Client: My 65-residue minibinder covers a mostly helical surface of RNA polymerase sigma-70 factor from Chitinophagaceae, where hydrophobic and charged side chains mingle.

The target is: MTAYTSYNDAGLLELLRAGDKEAFTELYNRYWKVLFHVAANKIGNLAEAEEMVQDLFLDIWKRREGIEITSTFRTYLAVALKYRVFNLLARRNKRLRYESYARTKLRIADDSTEQWLGFHELDKRIARLVADLPDKCRLVYQLKKEKGYSQKDIALQLQISEKAVEAHITRALKLLRTGIRTFFSLF

The starting binder is: MSYEDLSPKEKKAVEVAEKIFEKVMYIIEGPGPLDREKIELLYRYNIGVLANPELAEEYEKLADE

Computed backbone of the complex, before any changes:
């Protein structure tokens, strides 16, 4: 605990730029736990998640004098963590990383070649979310999506009402939306 | 820590990021095979807009293509 618990993030950032270690500690204390849980959920490895959060804050300290944050510190951290998660996942799938880079219309970054690509990982996550749907929800979604069946055709094939088909579709899409949003969320 | 703490540019960037997410969900919810190249591109735009709030309008235009 630091003397700076009442300061807002912007005030702490000014102190951090000046080399104030207690301001750095306060910013770390505010955010390390949520960042760790987000990273661990995304990469599935507690030790790697811990290292990622530590490395992120170490880089912030090293670059403190020149750090330019045009958004809030919270948003900066979320984006920085998202980059590190993607870089870790991209290292696991190096081929996809190179194939995706050429398709960017905008230099997403102005920035490093480290971005990207969660395309393969996002695609795999979508497939896993579908596979983990409750059985009827999964069958209904797959018939609609992969076979192009109408709700009426699905109802006939599964021997259930069209209203039940609609309910399964709604539930499937809600579950998919929730799971996919974690890739797109700031926190 | 909430949306209310964001600057106007950051609020716009979050708004564009949400629009991008809804475009991805539209692809996932619709019939037919997933347009994986479009999903990948939209995902890159999501990261880019959150990292560069000052470019929010540019990312919005790209996402609308």
């Amino acid at each position: 605990m630091t003397a700076y618990t009442s300061y807002n993030d912007a005030g702490l950032l000014e102190l951090l730029r000046a080399g104030d270690k207690e301001a750095f500690t306060e910013l770390y204390n505010r955010y390390w736990k949520v960042l760790f849980h987000v990273a661990a959920n995304k990469i599935g490895n507690l030790a790697e998640a811990e290292e990622m959060v530590q490395d992120l804050f170490l880089d912030i300290w090293k670059r403190r004098e020149g750090i330019e944050i045009t958004s809030t510190f919270r948003t900066y951290l979320a984006v920085a963590l998202k980059y590190r998660v993607f870089n870790l996942l991209a290292r696991r799938n190096k081929r996809l990383r190179y194939e995706s880079y050429a398709r960017t219309k905008l230099r997403i970054a102005d920035d490093s070649t480290e971005q990207w690509l969660g395309f393969h990982e996002l695609d795999k996550r979508i497939a896993r979310l579908v596979a983990d749907l409750p059985d009827k929800c999964r069958l209904v979604y797959q018939l609609k999506k992969e076979k192009g069946y109408s709700q009426k055709d699905i109802a006939l094939q599964l021997q259930i009402s069209e209203k039940a088909v609609e309910a399964h579709i709604t539930r499937a899409l809600k579950l998919l939306r929730t799971g996919i949003r974690t890739f797109f969320s700031l926190f | 820590m909430s949306y209310e703490d964001l600057s106007p540019k950051e609020k716009k960037a979050v708004e564009v990021a949400e629009k991008i997410f809804e475009k991805v969900m539209y692809i996932i919810e619709g019939p037919g095979p997933l347009d994986r190249e479009k999903i990948e591109l939209l995902y890159r735009y999501n990261i880019g807009v959150l990292a560069n709030p000052e470019l929010a309008e540019e990312y919005e235009k790209l996402a609308d293509e």

Consultant: All structures and binding outcomes here are computed, not measured. Each candidate is compared with the parent sequence, the best design so far.

Client: Is Glu10→Asp/Val24→Phe favourable?

Consultant: It is predicted to be neutral, so the parent stays. Binder Val24 touches target Phe184; phenylalanine also reaches Leu122, Ile126 and Ile180, without evident benefit. Position 10 makes no steady contact either way.

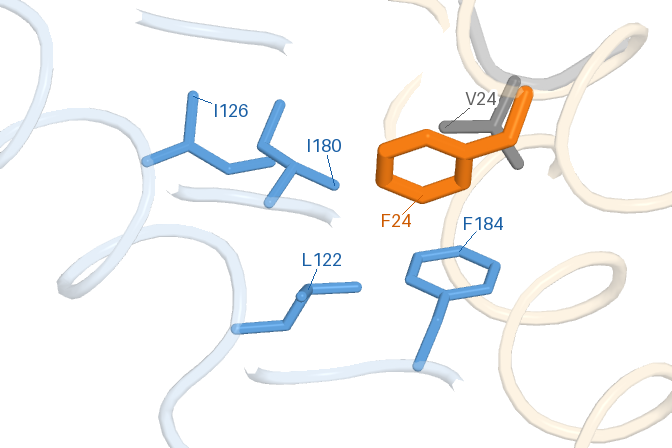
Val24→Phe near target Leu122, Ile126, Ile180 and Phe184, with the old side chain gray, the new orange and the target's residues blue. Only one of the repeated predictions is pictured each time, with dashes for its possible hydrogen bonds; the discussion ignores those that don't recur across predictions.

Client: Is binding preserved with Ile28→Val/Glu40→Asn?

Consultant: Preserved and improved, by prediction, so this becomes the parent sequence. Binder residue 28 trades target Ile126 for Ile180, keeping its backbone hydrogen bond to Tyr141 but not Lys145. Binder residue 40 leaves target Phe119 and hydrogen-bonds to Asp123 and the backbone of Leu122 and Asp123. A neutral amide plausibly suits that acidic stretch, though either mutation could be responsible.

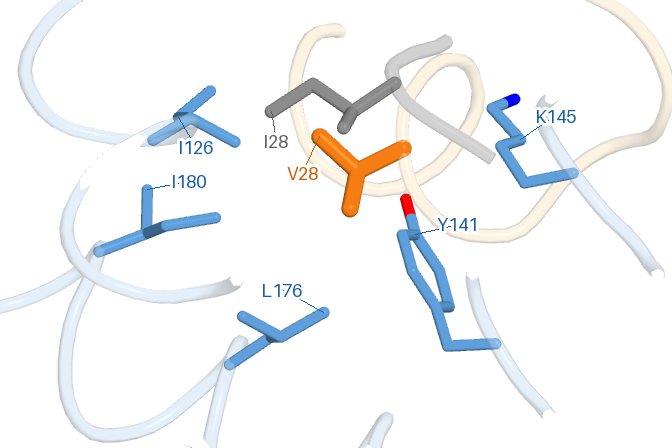
Ile28→Val with target Ile126, Tyr141, Lys145, Leu176 and Ile180.

Client: Does Ile47→Met/Glu65→Tyr strengthen or weaken binding?

Consultant: Neither; predicted binding stays about level, and the parent stands. Binder residue 47 exchanges target Phe86 for Lys82, while position 65 still has no lasting partner.

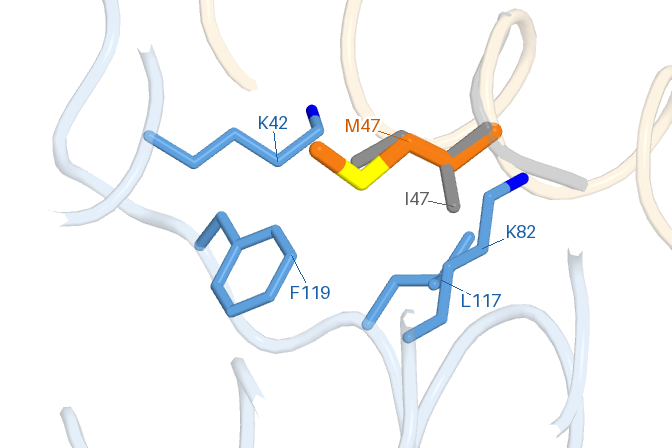
Ile47→Met with target Lys42, Lys82, Leu117 and Phe119.

Client: Should Leu55→Tyr/Glu65→Phe bind worse than the parent?

Consultant: No, it is expected to bind similarly, and is not kept. Binder residue 55 loses its contact with target Tyr101, apparently a dispensable one, and position 65 again contributes none.

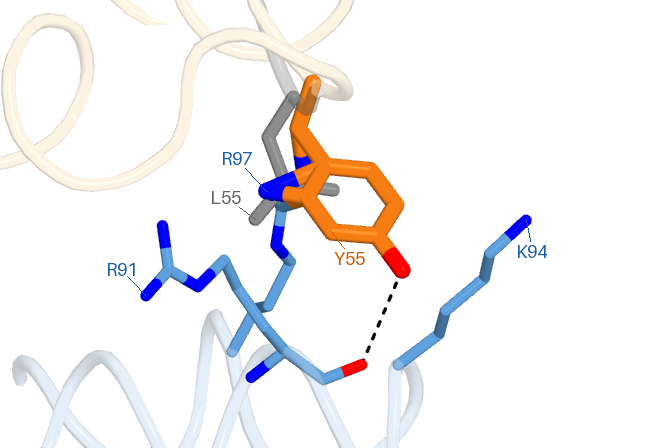
Leu55→Tyr with target Arg91, Lys94 and Arg97.

Client: Would Val28→Ile/Ile39→Ala/Arg44→Lys be a favourable change?

Consultant: No, it is predicted to be strongly unfavourable. Binder Ile28 regains target Ile126 and Lys145, but Ala39 only grazes Leu122, where isoleucine nestled against both Leu122 and Ile126. Binder residue 44 loses its hydrogen bond to target His120. Thinner hydrophobic packing may matter, but no single mutation can be blamed.

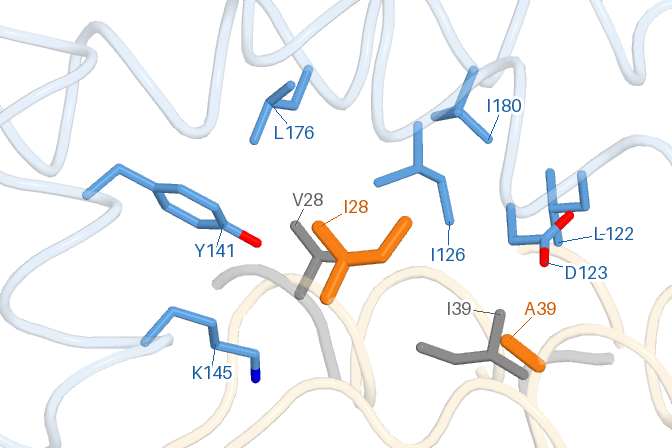
Val28→Ile/Ile39→Ala with target Leu122, Asp123, Ile126, Tyr141 and Ile180.

Client: Does binding survive Glu18→Lys/Leu62→Glu?

Consultant: Yes, it is essentially preserved in the prediction, with no change of parent. Binder residue 18 gives up its salt bridge to target Arg181, which therefore seems optional. Position 62 stays clear of the target.

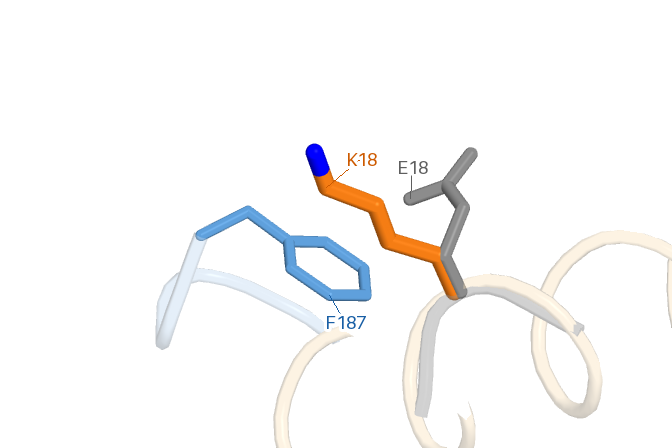
Glu18→Lys with target Phe187.

Client: Which way does Phe21→Tyr/Asn40→Glu move binding?

Consultant: It is predicted to weaken it. Binder Tyr21 keeps target Ile180, Arg181 and Phe184, but hydrogen-bonds to the Arg177 backbone instead of resting against that residue. Binder Glu40 bonds to the backbone of target His120 and Asp123, losing the bonds to Leu122 and the Asp123 side chain. Its negative charge beside Asp123 may be unwelcome, as may the new hydroxyl at 21.

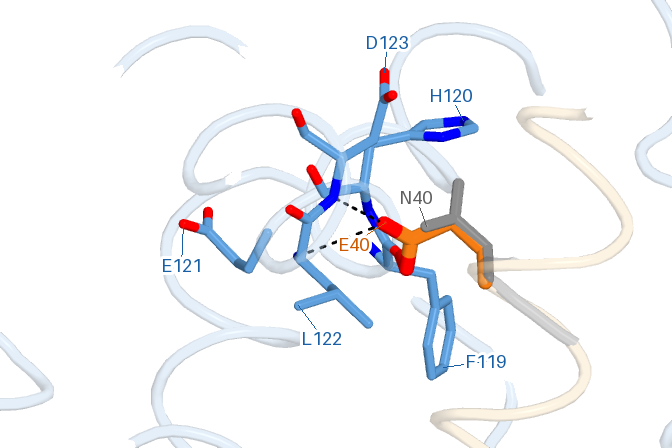
Asn40→Glu with target Phe119, His120, Glu121, Leu122 and Asp123.

Client: Should I expect worse binding from Arg44→Ala/Ile47→Leu/Glu58→Asp?

Consultant: No, it is modelled as comparable, so the parent remains. Binder residue 44 loses its hydrogen bond to target His120, and residue 47 leaves target Phe86, only brushing other residues. Neither contact looks essential. Position 58 has no partner before or after.

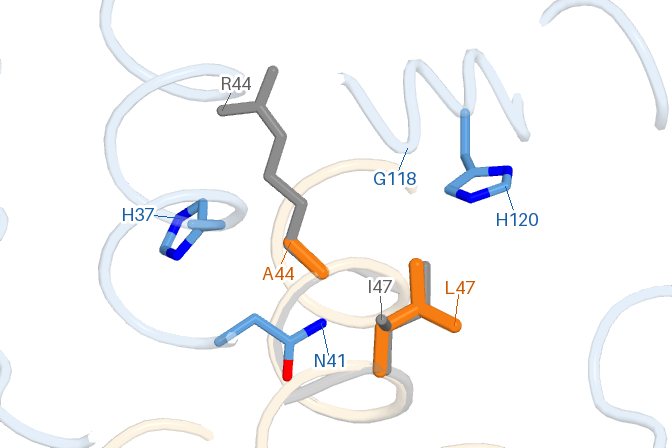
Arg44→Ala/Ile47→Leu with target His37, Asn41, Gly118 and His120.

Client: Is Met25→His/Arg44→Tyr a change for the better?

Consultant: No, predicted binding is much worse. Binder Met25 lies against target Arg177 and Ile180; the more polar histidine keeps only Arg177, and binder Glu29 loses its salt bridge there. Binder Tyr44 skims target Phe119 and Glu121 instead of bonding to His120. Since alanine was tolerated at 44, position 25 is the likelier cause.

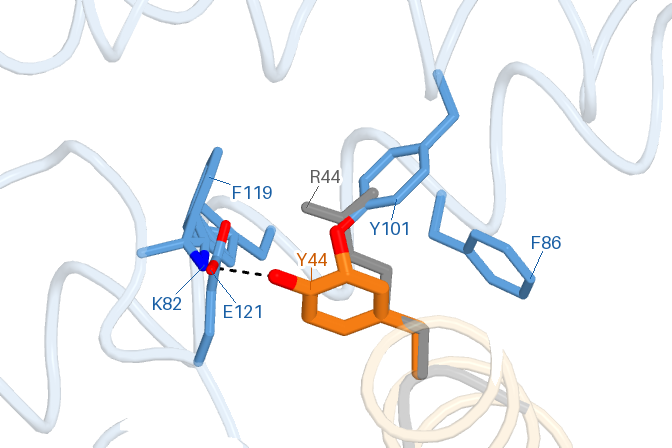
Arg44→Tyr with target Lys82, Phe86, Tyr101, Phe119 and Glu121.

Client: Is binding retained with Val28→Ile/Leu41→Glu/Tyr43→Pro?

Consultant: No, it is predicted to fall sharply. Binder Pro43 still meets target Leu122 and Phe184, but loses tyrosine's packing and hydrogen bond with Phe183. Proline may also distort the binder's second helix. Binder residue 28 swaps target Tyr141 and Ile180 for Ile126 and Lys145, so it could share the blame. Position 41 makes no stable contact.

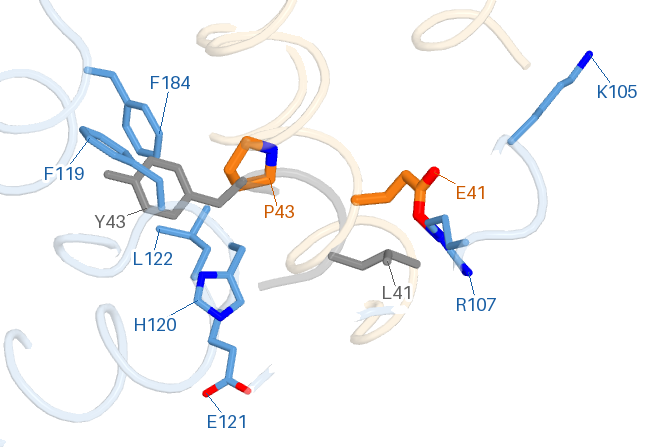
Tyr43→Pro/Leu41→Glu with nearby target residues including Glu121, Leu122 and Phe184.

Client: Is Ile39→Leu/Tyr43→Phe/Asn46→Tyr likely to strengthen or weaken binding?

Consultant: It is predicted to strengthen it, and becomes the parent sequence. Binder Phe43 gives up the hydrogen bond to target Phe183, but adds Phe187 to its contacts with Leu122, Phe183 and Phe184. Binder Tyr46 meets target Phe184, as asparagine did, while Leu39 keeps target Ile126 and releases Leu122. Nonpolar surface plausibly suits this phenylalanine cluster, though the credit cannot be divided.

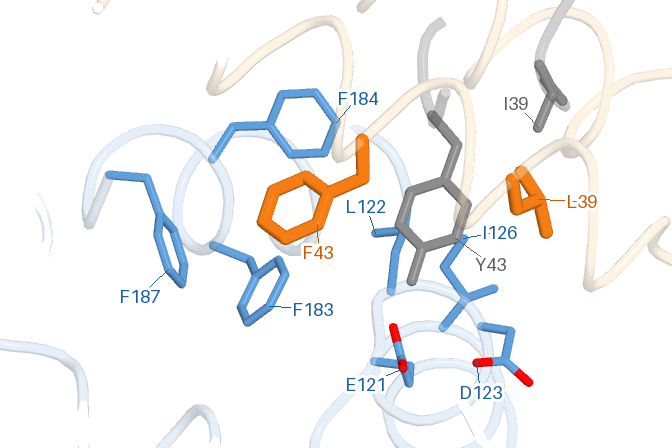
Tyr43→Phe/Ile39→Leu with target Leu122, Ile126, Phe183, Phe184 and Phe187.

Client: Would Phe21→Arg/Leu41→Arg/Phe43→Met bind worse than this parent?

Consultant: Yes, far worse, according to the prediction. Of binder Phe21's packing with target Arg177, Ile180, Arg181 and Phe184, arginine retains only Phe184, and it brings positive charge close to Arg181. Binder Met43 keeps phenylalanine's partners and position 41 still has none, so lost packing and repulsion at 21 are the likeliest explanation.

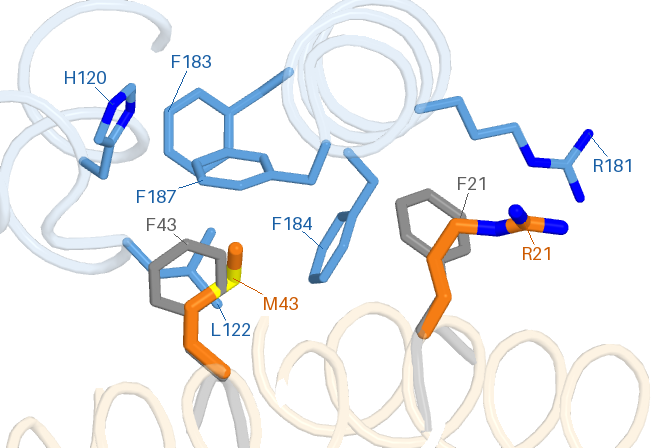
Phe43→Met/Phe21→Arg with target Leu122, Arg181, Phe183, Phe184 and Phe187.

Client: Does Phe21→Tyr/Met25→Ser favour binding?

Consultant: No, the computed result is very unfavourable. Binder Tyr21 no longer touches target Arg177, and little Ser25 loses both Arg177 and Ile180. Salt bridges from binder Glu18 and Glu22 also disappear. Together, the mutations seem to strip nonpolar cover from this target helix.

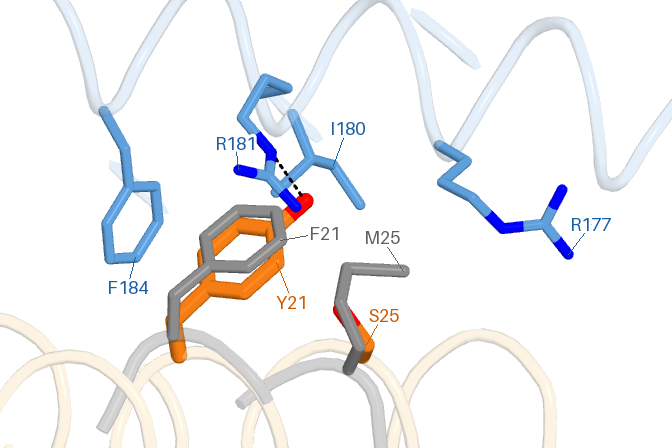
Phe21→Tyr/Met25→Ser with target Arg177, Ile180, Arg181 and Phe184.

Client: Does binding hold with Arg44→Tyr/Leu55→Asn?

Consultant: Yes, it is predicted to hold about steady, and the parent is unchanged. Binder Arg44 has no regular partner in this parent; tyrosine touches target Gly118 and hydrogen-bonds to its backbone. Position 55 stays uninvolved. Tolerance of Tyr44 here further implicates His25 in the earlier loss, although the parent differs.

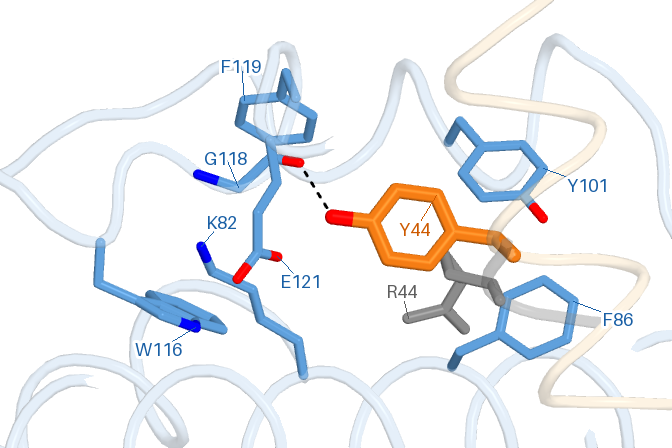
Arg44→Tyr with nearby target residues including Trp116, Gly118 and Phe119.

Client: Is binding stronger or weaker with Phe43→Leu/Tyr45→Leu?

Consultant: Neither, in the model, so the parent stays. Binder Leu43 reaches the same target Leu122, Phe183, Phe184 and Phe187, suggesting that hydrophobic bulk suffices without a ring. Position 45 has no persistent contact either way.

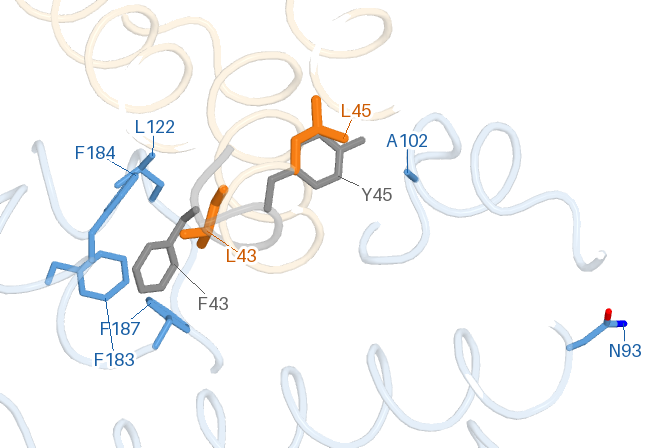
Phe43→Leu/Tyr45→Leu with target Leu122, Phe183, Phe184 and Phe187.

Client: Should Gly30→Asn/Arg36→Trp/Leu62→Ile bind worse?

Consultant: Yes, it is predicted to bind worse. Binder residue 30 keeps its backbone hydrogen bond to target Lys145, and position 62 remains uninvolved. Binder Trp36 keeps target Asp123 and adds Ile126, but binder Leu39 loses Ile126, and binder Val24 and Asn40 lose contacts with target Leu122. The bulky ring may displace its neighbours, or the loop may need glycine's flexibility.

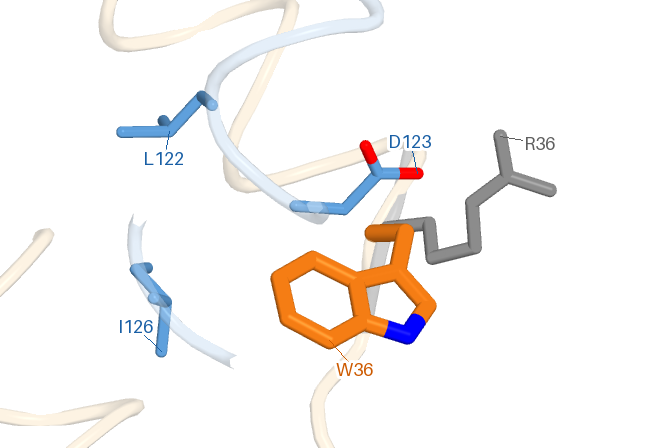
Arg36→Trp with target Leu122, Asp123 and Ile126.

Client: Which design is best overall?

Consultant: The one carrying Ile28→Val/Ile39→Leu/Glu40→Asn/Tyr43→Phe/Asn46→Tyr. It is predicted to bind far better than the start, with a confidently modelled interface.

Its sequence is: MSYEDLSPKEKKAVEVAEKIFEKVMYIVEGPGPLDREKLNLLFRYYIGVLANPELAEEYEKLADE

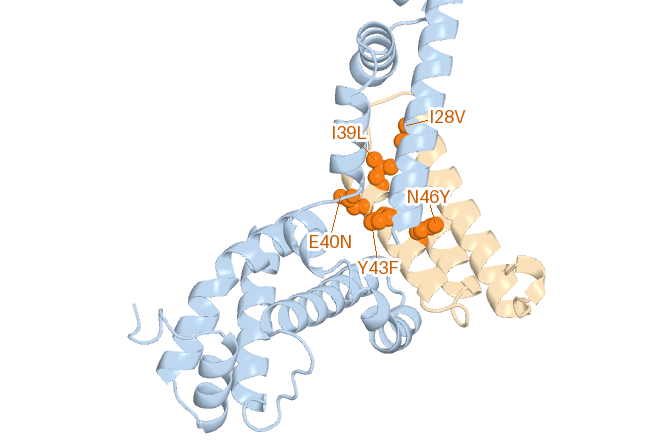
The final complex, with the target pale blue, the binder pale orange and side chains that differ from the start as orange spheres.

Client: What does this target want from a binder?

Consultant: The predictions favour hydrophobic cover with polar contacts around it, though mutations came in groups and individual roles are inferred. Binder Phe21 and Met25 cover target Arg177 and Ile180, and binder Val28 fits against target Leu176 and Ile180. Binder position 39 suits leucine or isoleucine beside target Ile126. Position 43 suits phenylalanine or leucine among target Leu122, Phe183, Phe184 and Phe187, with binder Tyr46 alongside.

Around this core, the favoured design has neutral Asn40 bonding near target Asp123, acidic Glu22 and Glu29 pairing with target Arg177, and loop backbone bonding to target Lys145. Binder positions 10, 18, 44, 45, 47, 55, 58, 62 and 65 tolerate the changes tried, at least in some combinations.

The predictions discourage polar or positive replacements at binder positions 21 and 25, alanine at 39, proline at 43, a return to Ile28 or Glu40, and Trp36 paired with Asn30.